# Substitutions in a minibinder against a DinB-like protein

The target is a bacterial DinB-like domain-containing protein.

Target sequence: MSHEEMFVASLRNRIRAMNTLWERAISDMTLDQLNHHERPGVLPIAFSFSHYIRSQDQSISAIFLGEPPLWQQGSWAAKVGVAVDALGREETVEQMEHQRFGDLDAWKAYQAEVIARTSRVLDSLTADRLAEVVLPQLPPNMQQIFCALVIGPGAPLRRLDVLECFVYQHGLRHMGEVEHGRALVGLGGMTS

Starting binder sequence: SKEERIRETLALFQELFDSGKTIKEVKAFAGFVLAMPSGSGLLNADDIEAIFERAAREHLRRQ

Predicted complex (target, then binder):
Amino acid sequence: MSHEEMFVASLRNRIRAMNTLWERAISDMTLDQLNHHERPGVLPIAFSFSHYIRSQDQSISAIFLGEPPLWQQGSWAAKVGVAVDALGREETVEQMEHQRFGDLDAWKAYQAEVIARTSRVLDSLTADRLAEVVLPQLPPNMQQIFCALVIGPGAPLRRLDVLECFVYQHGLRHMGEVEHGRALVGLGGMTS
Amino acid sequence: SKEERIRETLALFQELFDSGKTIKEVKAFAGFVLAMPSGSGLLNADDIEAIFERAAREHLRRQ
Repeated sequence: MSHEEMFVASLRNRIRAMNTLWERAISDMTLDQLNHHERPGVLPIAFSFSHYIRSQDQSISAIFLGEPPLWQQGSWAAKVGVAVDALGREETVEQMEHQRFGDLDAWKAYQAEVIARTSRVLDSLTADRLAEVVLPQLPPNMQQIFCALVIGPGAPLRRLDVLECFVYQHGLRHMGEVEHGRALVGLGGMTS
Repeated sequence: SKEERIRETLALFQELFDSGKTIKEVKAFAGFVLAMPSGSGLLNADDIEAIFERAAREHLRRQ
């Protein structure tokens, strides 16, 4: 196995392992636990799930497939019954705190479809495809995020960087929120 | 500045169109930009949509 093949396999396996943790994290939850708002200033677990899984959906769909997200294609906002259908920059702290789901089974179905789409993209990965530049630089509104720190100011954004920063690192970061949320509702840790 | 951020974002969408991407593909990319957090917060969803629509109109005019 070449060093390039070893790296591609490592990235694929890390993202799959991360997605397994996201499935395990919700597998023992009730809707009330997901929607629990501990107090002002604390985000419910439903926010962490909606924010991260929808972000994965957007990244994979747009950057690897050139498609609209599954969230839009499947009318999942209505099926899940989210209180807030905003993502990223539009979310105020107050909107984030009041995120909730109406239908847990619908959310699990959406999440499974996102993970399956991601898995199919991961199966098709090659070193050459990962090296492809998707933007000459990060958009202006992304110049202060983690990815900008990884690749450097003004650097081209490659498909590799999308997977490492916007899918993998982003997913691990929000898993930390889920760990704290689980403790607040009396559940055990997910372990890393 | 906000004006500088708008100009840079417009230029990036124009570059995507110039590279041969379809309106559907660039619209999907605009969704990716909107979904990711910004360090500065200078552009909101309405700004991104307006910038995309401007770039798309210019692209169609050039066809």

All structures and binding effects described here are predicted by computation, and none is measured.

## Helix 1 and the region around the loop after helix 2

Q: What does R5E, early in the binder's helix 1, do to the starting design?

A: Predicted affinity increases, and R5E is carried forward. The arginine rests against target N141, whereas the glutamate lies against neighbouring P140. Farther away, the backbone of binder G31 gains a hydrogen bond to target Q58, and binder L34 and M36 form backbone-to-backbone hydrogen bonds with target R89. The glutamate forms no salt bridge, so the charge reversal may help by changing how the binder settles.

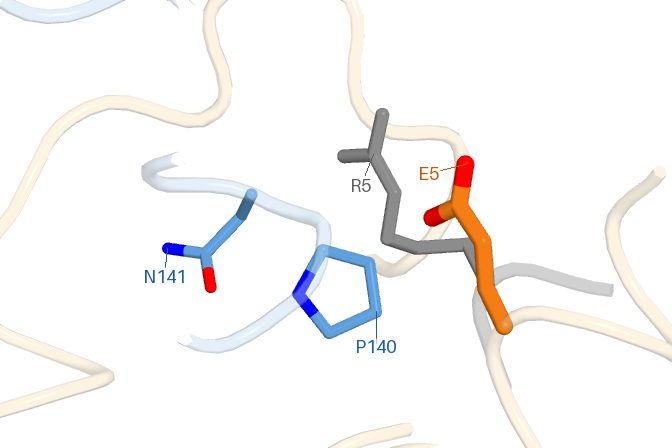
R5E beside target P140 and N141, with the old side chain in gray, the new one in orange and target residues in blue. Here and below, any dashes link polar atoms that lie close in one sampled model; the description keeps to bonds found in a majority of the models.

Q: How does L34Y+I48P, in helices 2 and 3, compare with the best design so far?

A: It underperforms in silico and is set aside. Binder Y34 only grazes target L87 and G88, while P48, like the isoleucine, hardly reaches target R89. Binder residues 34, 36 and 43 lose their backbone hydrogen bonds to R89. Proline lacks the amide hydrogen that a helix relies on and may distort helix 3, but either substitution could be responsible.

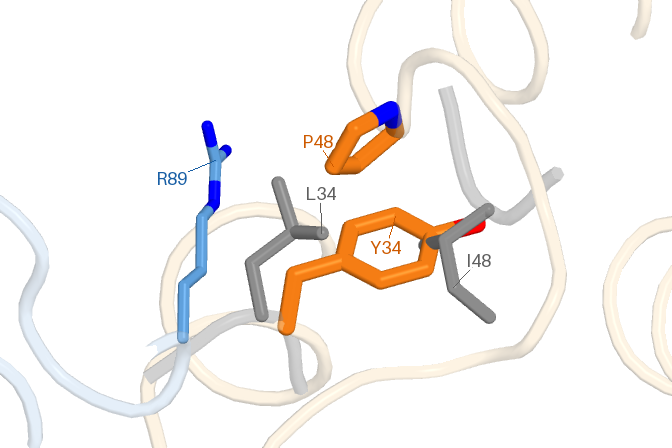
L34Y+I48P with target R89.

Q: What happens with M36Q, in the loop after helix 2?

A: The modelled interface improves, and M36Q joins R5E. Like methionine, glutamine lies against target M142 and F166 and keeps the backbone hydrogen bond with target R89. Binder S40 gains a hydrogen bond to target Q144, while binder G31 loses its bond to target Q58. Glutamine offers similar reach with a polar tip, which may suit the border of a hydrophobic patch.

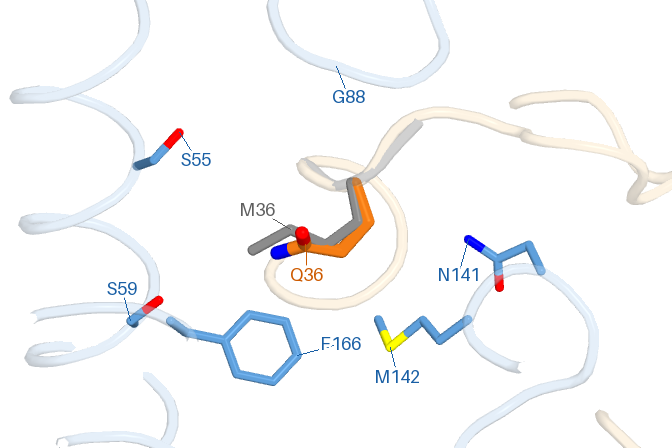
M36Q among target S55, S59, G88, N141, M142 and F166.

Q: What is the effect of P37S+G41N in the same loop?

A: Predicted binding is essentially unchanged, so neither is kept. Binder position 37 trades its backbone hydrogen bond to target N141 for contact with target R89, and N41 meets both residues where glycine only brushes N141. The backbone of binder V33 gains a bond to N141, but binder Q36 loses its bond with R89. The gains and losses appear to cancel.

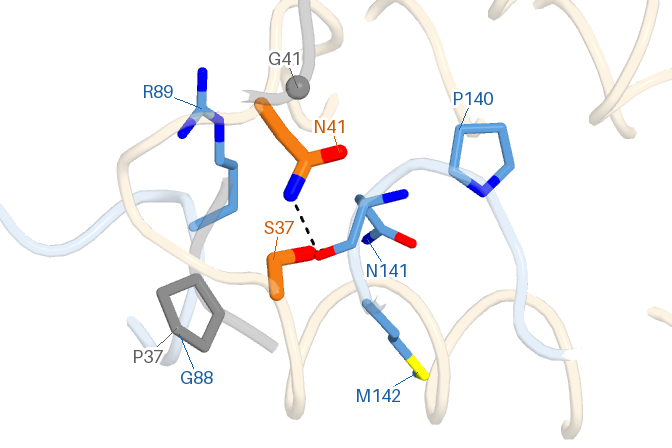
P37S+G41N with target G88, R89, P140, N141 and M142.

Q: How does L12I, in helix 1, fare?

A: It outperforms the best design so far in silico and is retained. Leucine contacts target P136 and P139, and isoleucine keeps both while also reaching target Q137. The side chains are equal in size, but isoleucine branches closer to the backbone, a shape that may fit this proline-rich target loop more closely.

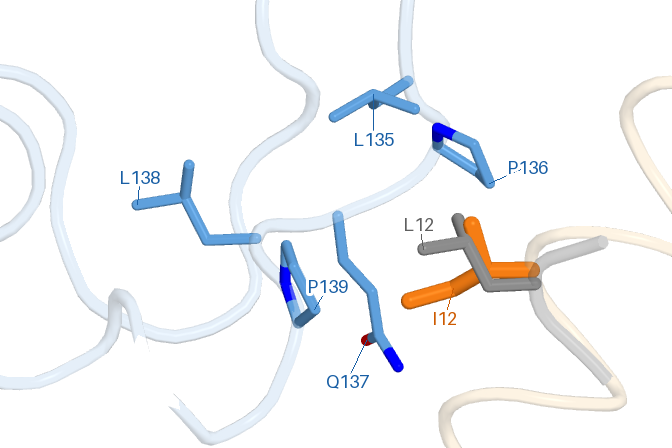
L12I beside the target stretch from L135 to P139.

Q: Does the loop substitution G41S make a difference?

A: Predicted affinity stays about level, and glycine remains. Serine turns a glancing contact with target N141 into a fuller one, and the backbone of binder S40 gains a hydrogen bond to target Q144. Such polar contacts may gain little because they replace interactions with water.

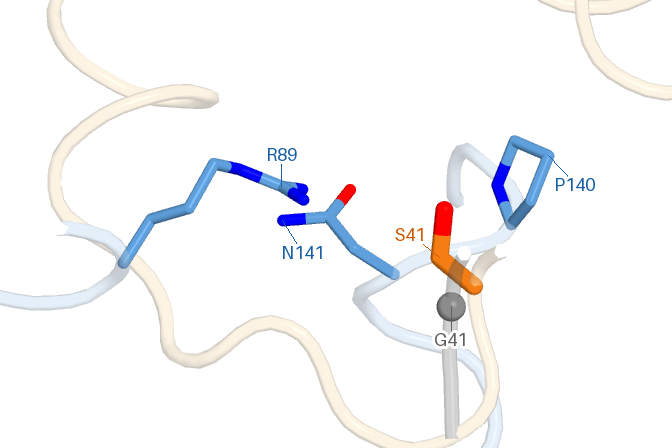
G41S near target R89, P140 and N141.

## The faces of helices 1 and 2 and the nearby loop

Q: What follows from F32Y in helix 2?

A: Predicted affinity decreases sharply, and phenylalanine stays. Binder F32 sits against target S59, I63, M142 and F166, a largely hydrophobic group. Tyrosine keeps most of these and adds target Q58 and A62, but loses M142. Its only extra feature is a hydroxyl, which probably displaces the ring or is costly to bury without a hydrogen-bond partner.

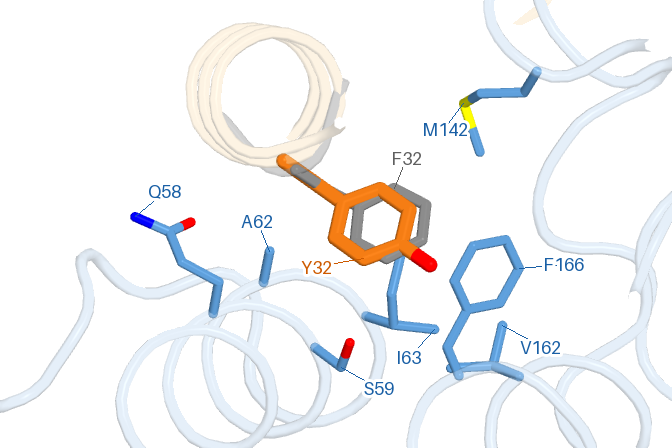
F32Y among target Q58, S59, A62, I63, M142, V162 and F166.

Q: What about E8L in helix 1?

A: There is no appreciable change in predicted binding, and E8 stays. Leucine rests more fully on target P140 than glutamate does. However, binder I48 loses contact with target R89, and binder E49 comes close to the like-charged target E90, which may offset the local gain.

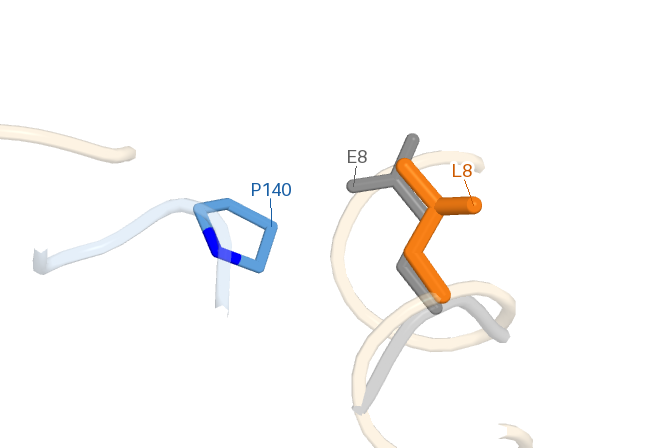
E8L next to target P140.

Q: How does the design respond to P37W in the loop?

A: Predicted affinity holds roughly steady, and the variant is not adopted. Tryptophan lies against target G88, and the position loses its backbone hydrogen bond to target N141. Binder S38 bonds to the N141 backbone instead, while binder Q36 and I48 lose their interactions with target R89. As with P37S+G41N, the loop seems able to exchange one set of contacts for another.

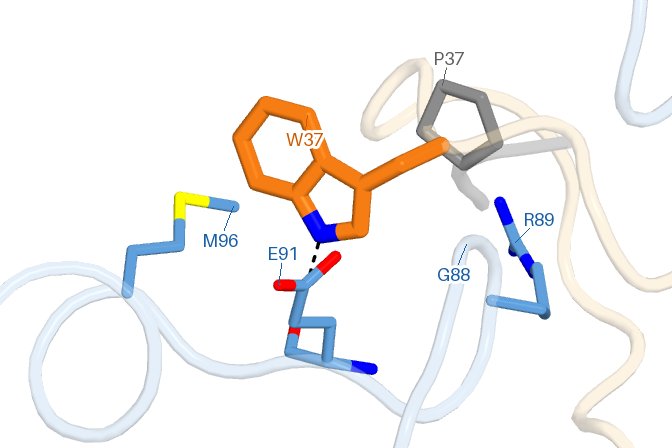
P37W with target G88, R89, E91 and M96.

Q: What does F29L do in helix 2?

A: Predicted binding is improved, and F29L is carried forward. Phenylalanine presses against target I63, V134 and L135, whereas leucine only skims target A62, I63 and V134. Binder L16 now meets target P136 and binder V33 meets target M142, although binder I48 loses target R89. A smaller hydrophobic side chain may let its neighbours settle closer to the target.

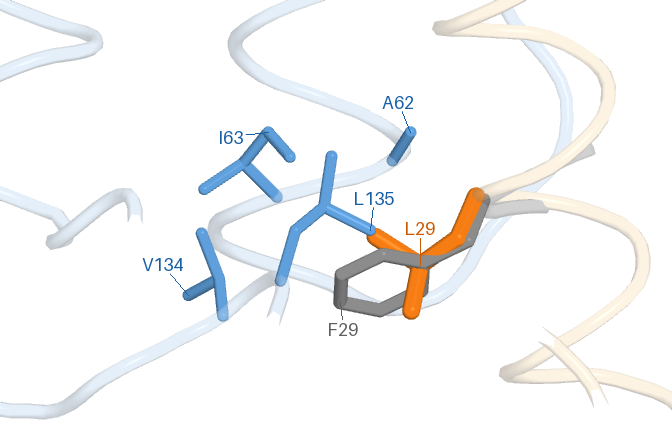
F29L beside target A62, I63, V134 and L135.

Q: And L16M, in helix 1?

A: The modelled interface deteriorates, so leucine is kept. Binder L16 contacts target L135 and P136, but methionine holds only P136. The branched leucine probably fills this nonpolar spot better than a slender, more flexible chain.

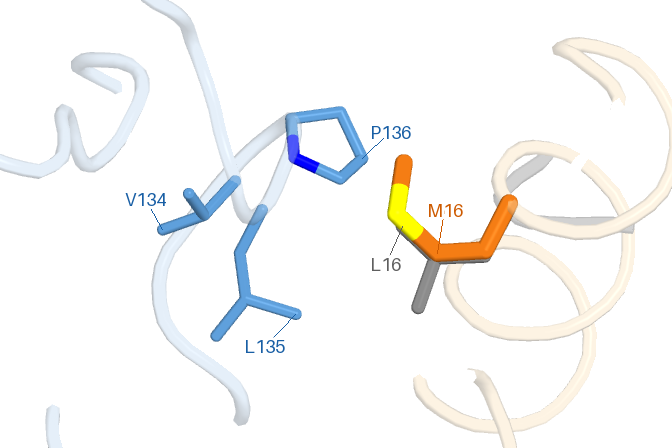
L16M beside target V134, L135 and P136.

Q: What comes of E15A, one residue earlier?

A: The variant performs about equally in silico, and E15 remains. Glutamate lies along target P136, which alanine scarcely reaches. That contact seems to contribute little, or alanine's preference for helices may compensate for it.

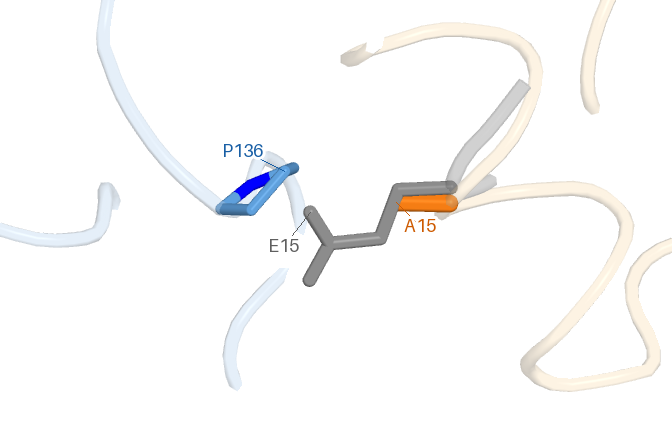
E15A next to target P136.

Q: How does L29D, in helix 2, affect the design?

A: Predicted binding is greatly reduced, and L29 stays. In place of leucine's light contacts, aspartate rests on target V134 and forms a salt bridge with target R159, and the whole binder shifts. Binder E5 moves from target P140 to a hydrogen bond with target N141, and binder K21 bonds to the backbone of target V133. Meanwhile binder I12 loses target P136 and Q137. A charge at this hydrophobic spot apparently favors a different placement, whose polar contacts do not repay the lost packing.

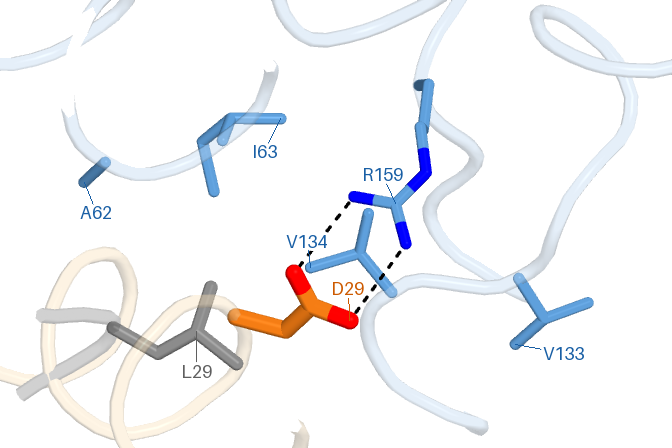
L29D with target A62, I63, V133, V134 and R159.

## Helix 2 and its flanking loops and helices

Q: What is the result of L34A+S40G, in helix 2 and the following loop?

A: Predicted affinity increases, and both substitutions enter the best design so far. Binder L34 only brushes target L87, G88 and R89, and alanine retains a light touch on R89. Binder G40 gives up serine's hydrogen bond to the target P140 backbone and its close contact with target Q144, but binder G39 gains a backbone-to-backbone bond with Q144. Glycine's flexibility may permit that pairing, though neither substitution is tested alone.

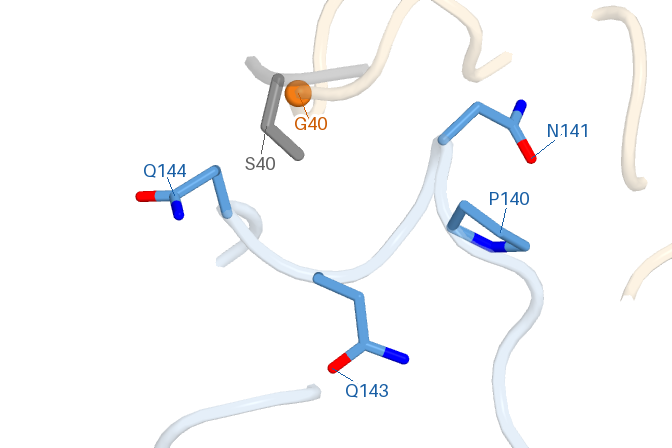
S40G near target P140, N141, Q143 and Q144.

Q: Where does K24E+I48T, in helices 2 and 3, leave the design?

A: Predicted binding is about the same, and the pair is dropped. Binder K24 lies at the fringe of target G66 and E67, and glutamate grazes only G66. Binder I48 contacts target N141, whereas threonine has no lasting target partner. Neither the positive charge nor the isoleucine contact appears essential.

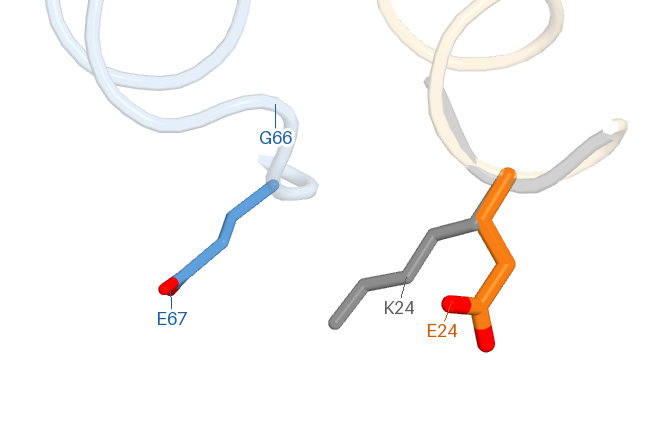
K24E near target G66 and E67.

Q: What happens with I12F+K21Y, in helix 1 and the loop after it?

A: The variant underperforms by a wide margin in silico and is discarded. Binder F12 keeps target P139 but exchanges P136 and Q137 for L135 and P140. Binder Y21 hydrogen-bonds to the backbone of target V134, which lysine only skims. Binder L29 gains target L135, and binder V33 and I48 engage target R89, but binder E5, E15 and F32 lose target P140, P136 and M142, respectively. The bulky ring at position 12 may disturb the fit, although its effect cannot be separated from that of K21Y.

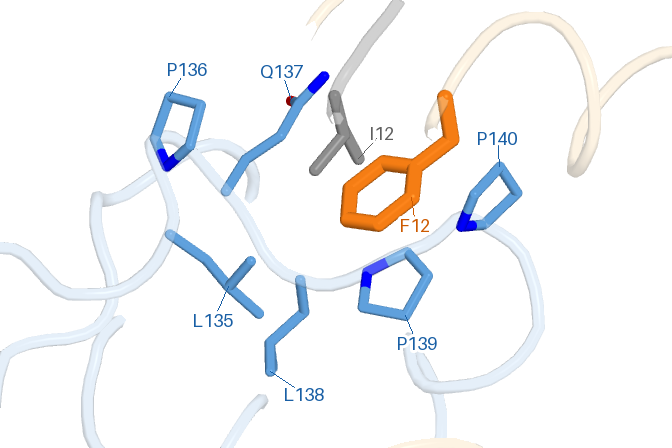
I12F beside the target stretch from L135 to P140.

Q: How does K21M+K24R, in that loop and helix 2, compare?

A: Predicted affinity is effectively unchanged, so both lysines remain. Methionine loses the faint contact with target V134, and arginine, like lysine, stays at the edge of target G66 and E67. Binder F32 gains contact with target V162 without evident benefit. Both substituted side chains seem too peripheral to matter much.

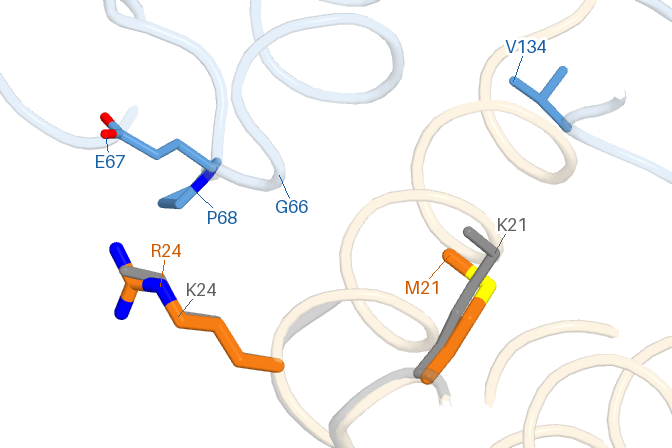
K21M+K24R with target G66, E67, P68 and V134.

Q: What does G31E do in helix 2?

A: The modelled interface is about as good as before, and G31 stays. Glutamate, like glycine, makes only marginal contact with target Q58, and binder F32 loses target M142. The contacts do not explain why that loss carries no clear cost.

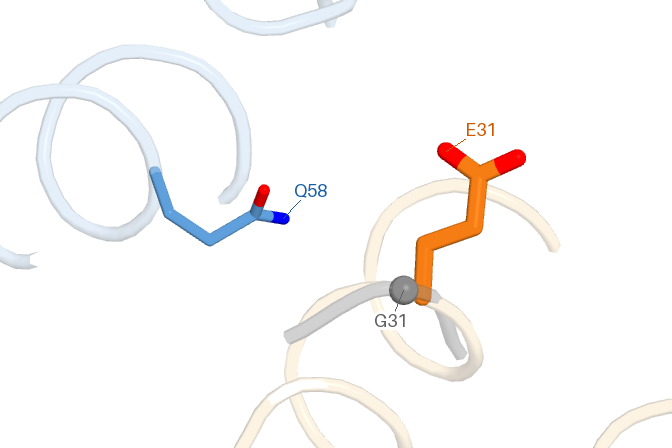
G31E next to target Q58.

## The whole interface

The best design overall carries R5E+L12I+F29L+L34A+M36Q+S40G. It far outperforms the starting design in silico, and its interface is predicted with confidence.

Its sequence: SKEEEIRETLAIFQELFDSGKTIKEVKALAGFVAAQPSGGGLLNADDIEAIFERAAREHLRRQ

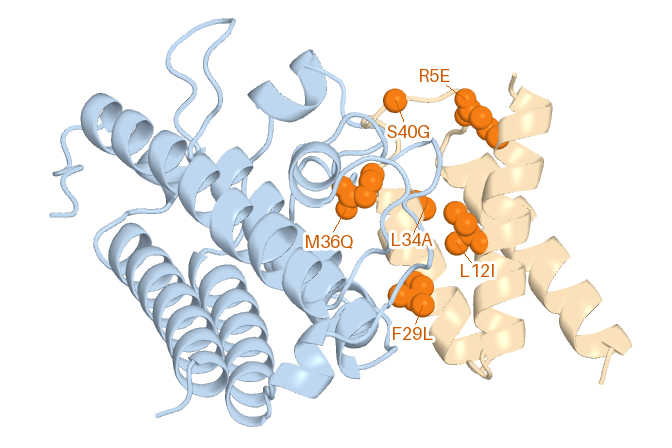
The whole final complex, with the target in pale blue, the binder in pale orange and side chains that differ from the start as orange spheres.

The predictions favor closely fitting hydrophobic side chains on two parts of the target. Against the patch formed by target S59, I63, M142 and F166, they favor phenylalanine at binder position 32, with glutamine preferred over methionine at nearby position 36. Along the target loop from L135 to P139, they favor branched aliphatic residues, namely binder I12 and L16. Binder position 29 does best with leucine, which is nonpolar but smaller than phenylalanine. Binder A28, V33, A35 and A45 also contact the target, though no variant tests them.

Around this core, glutamate is preferred to arginine at binder position 5, beside target P140. The small binder residues A34 and G40 are favored as a pair, and in the final model binder G39 forms backbone hydrogen bonds with target Q143 and Q144. Binder positions 8, 15, 24, 31, 37 and 41 tolerate the substitutions tried without benefiting from them.

The predictions argue most strongly against a hydroxyl on the binder's ring at position 32, aspartate at 29 and the aromatic pair I12F+K21Y. They also disfavor methionine at 16 and L34Y+I48P. In these models, a new hydrogen bond or salt bridge is a poor trade when it comes at the expense of the hydrophobic fit.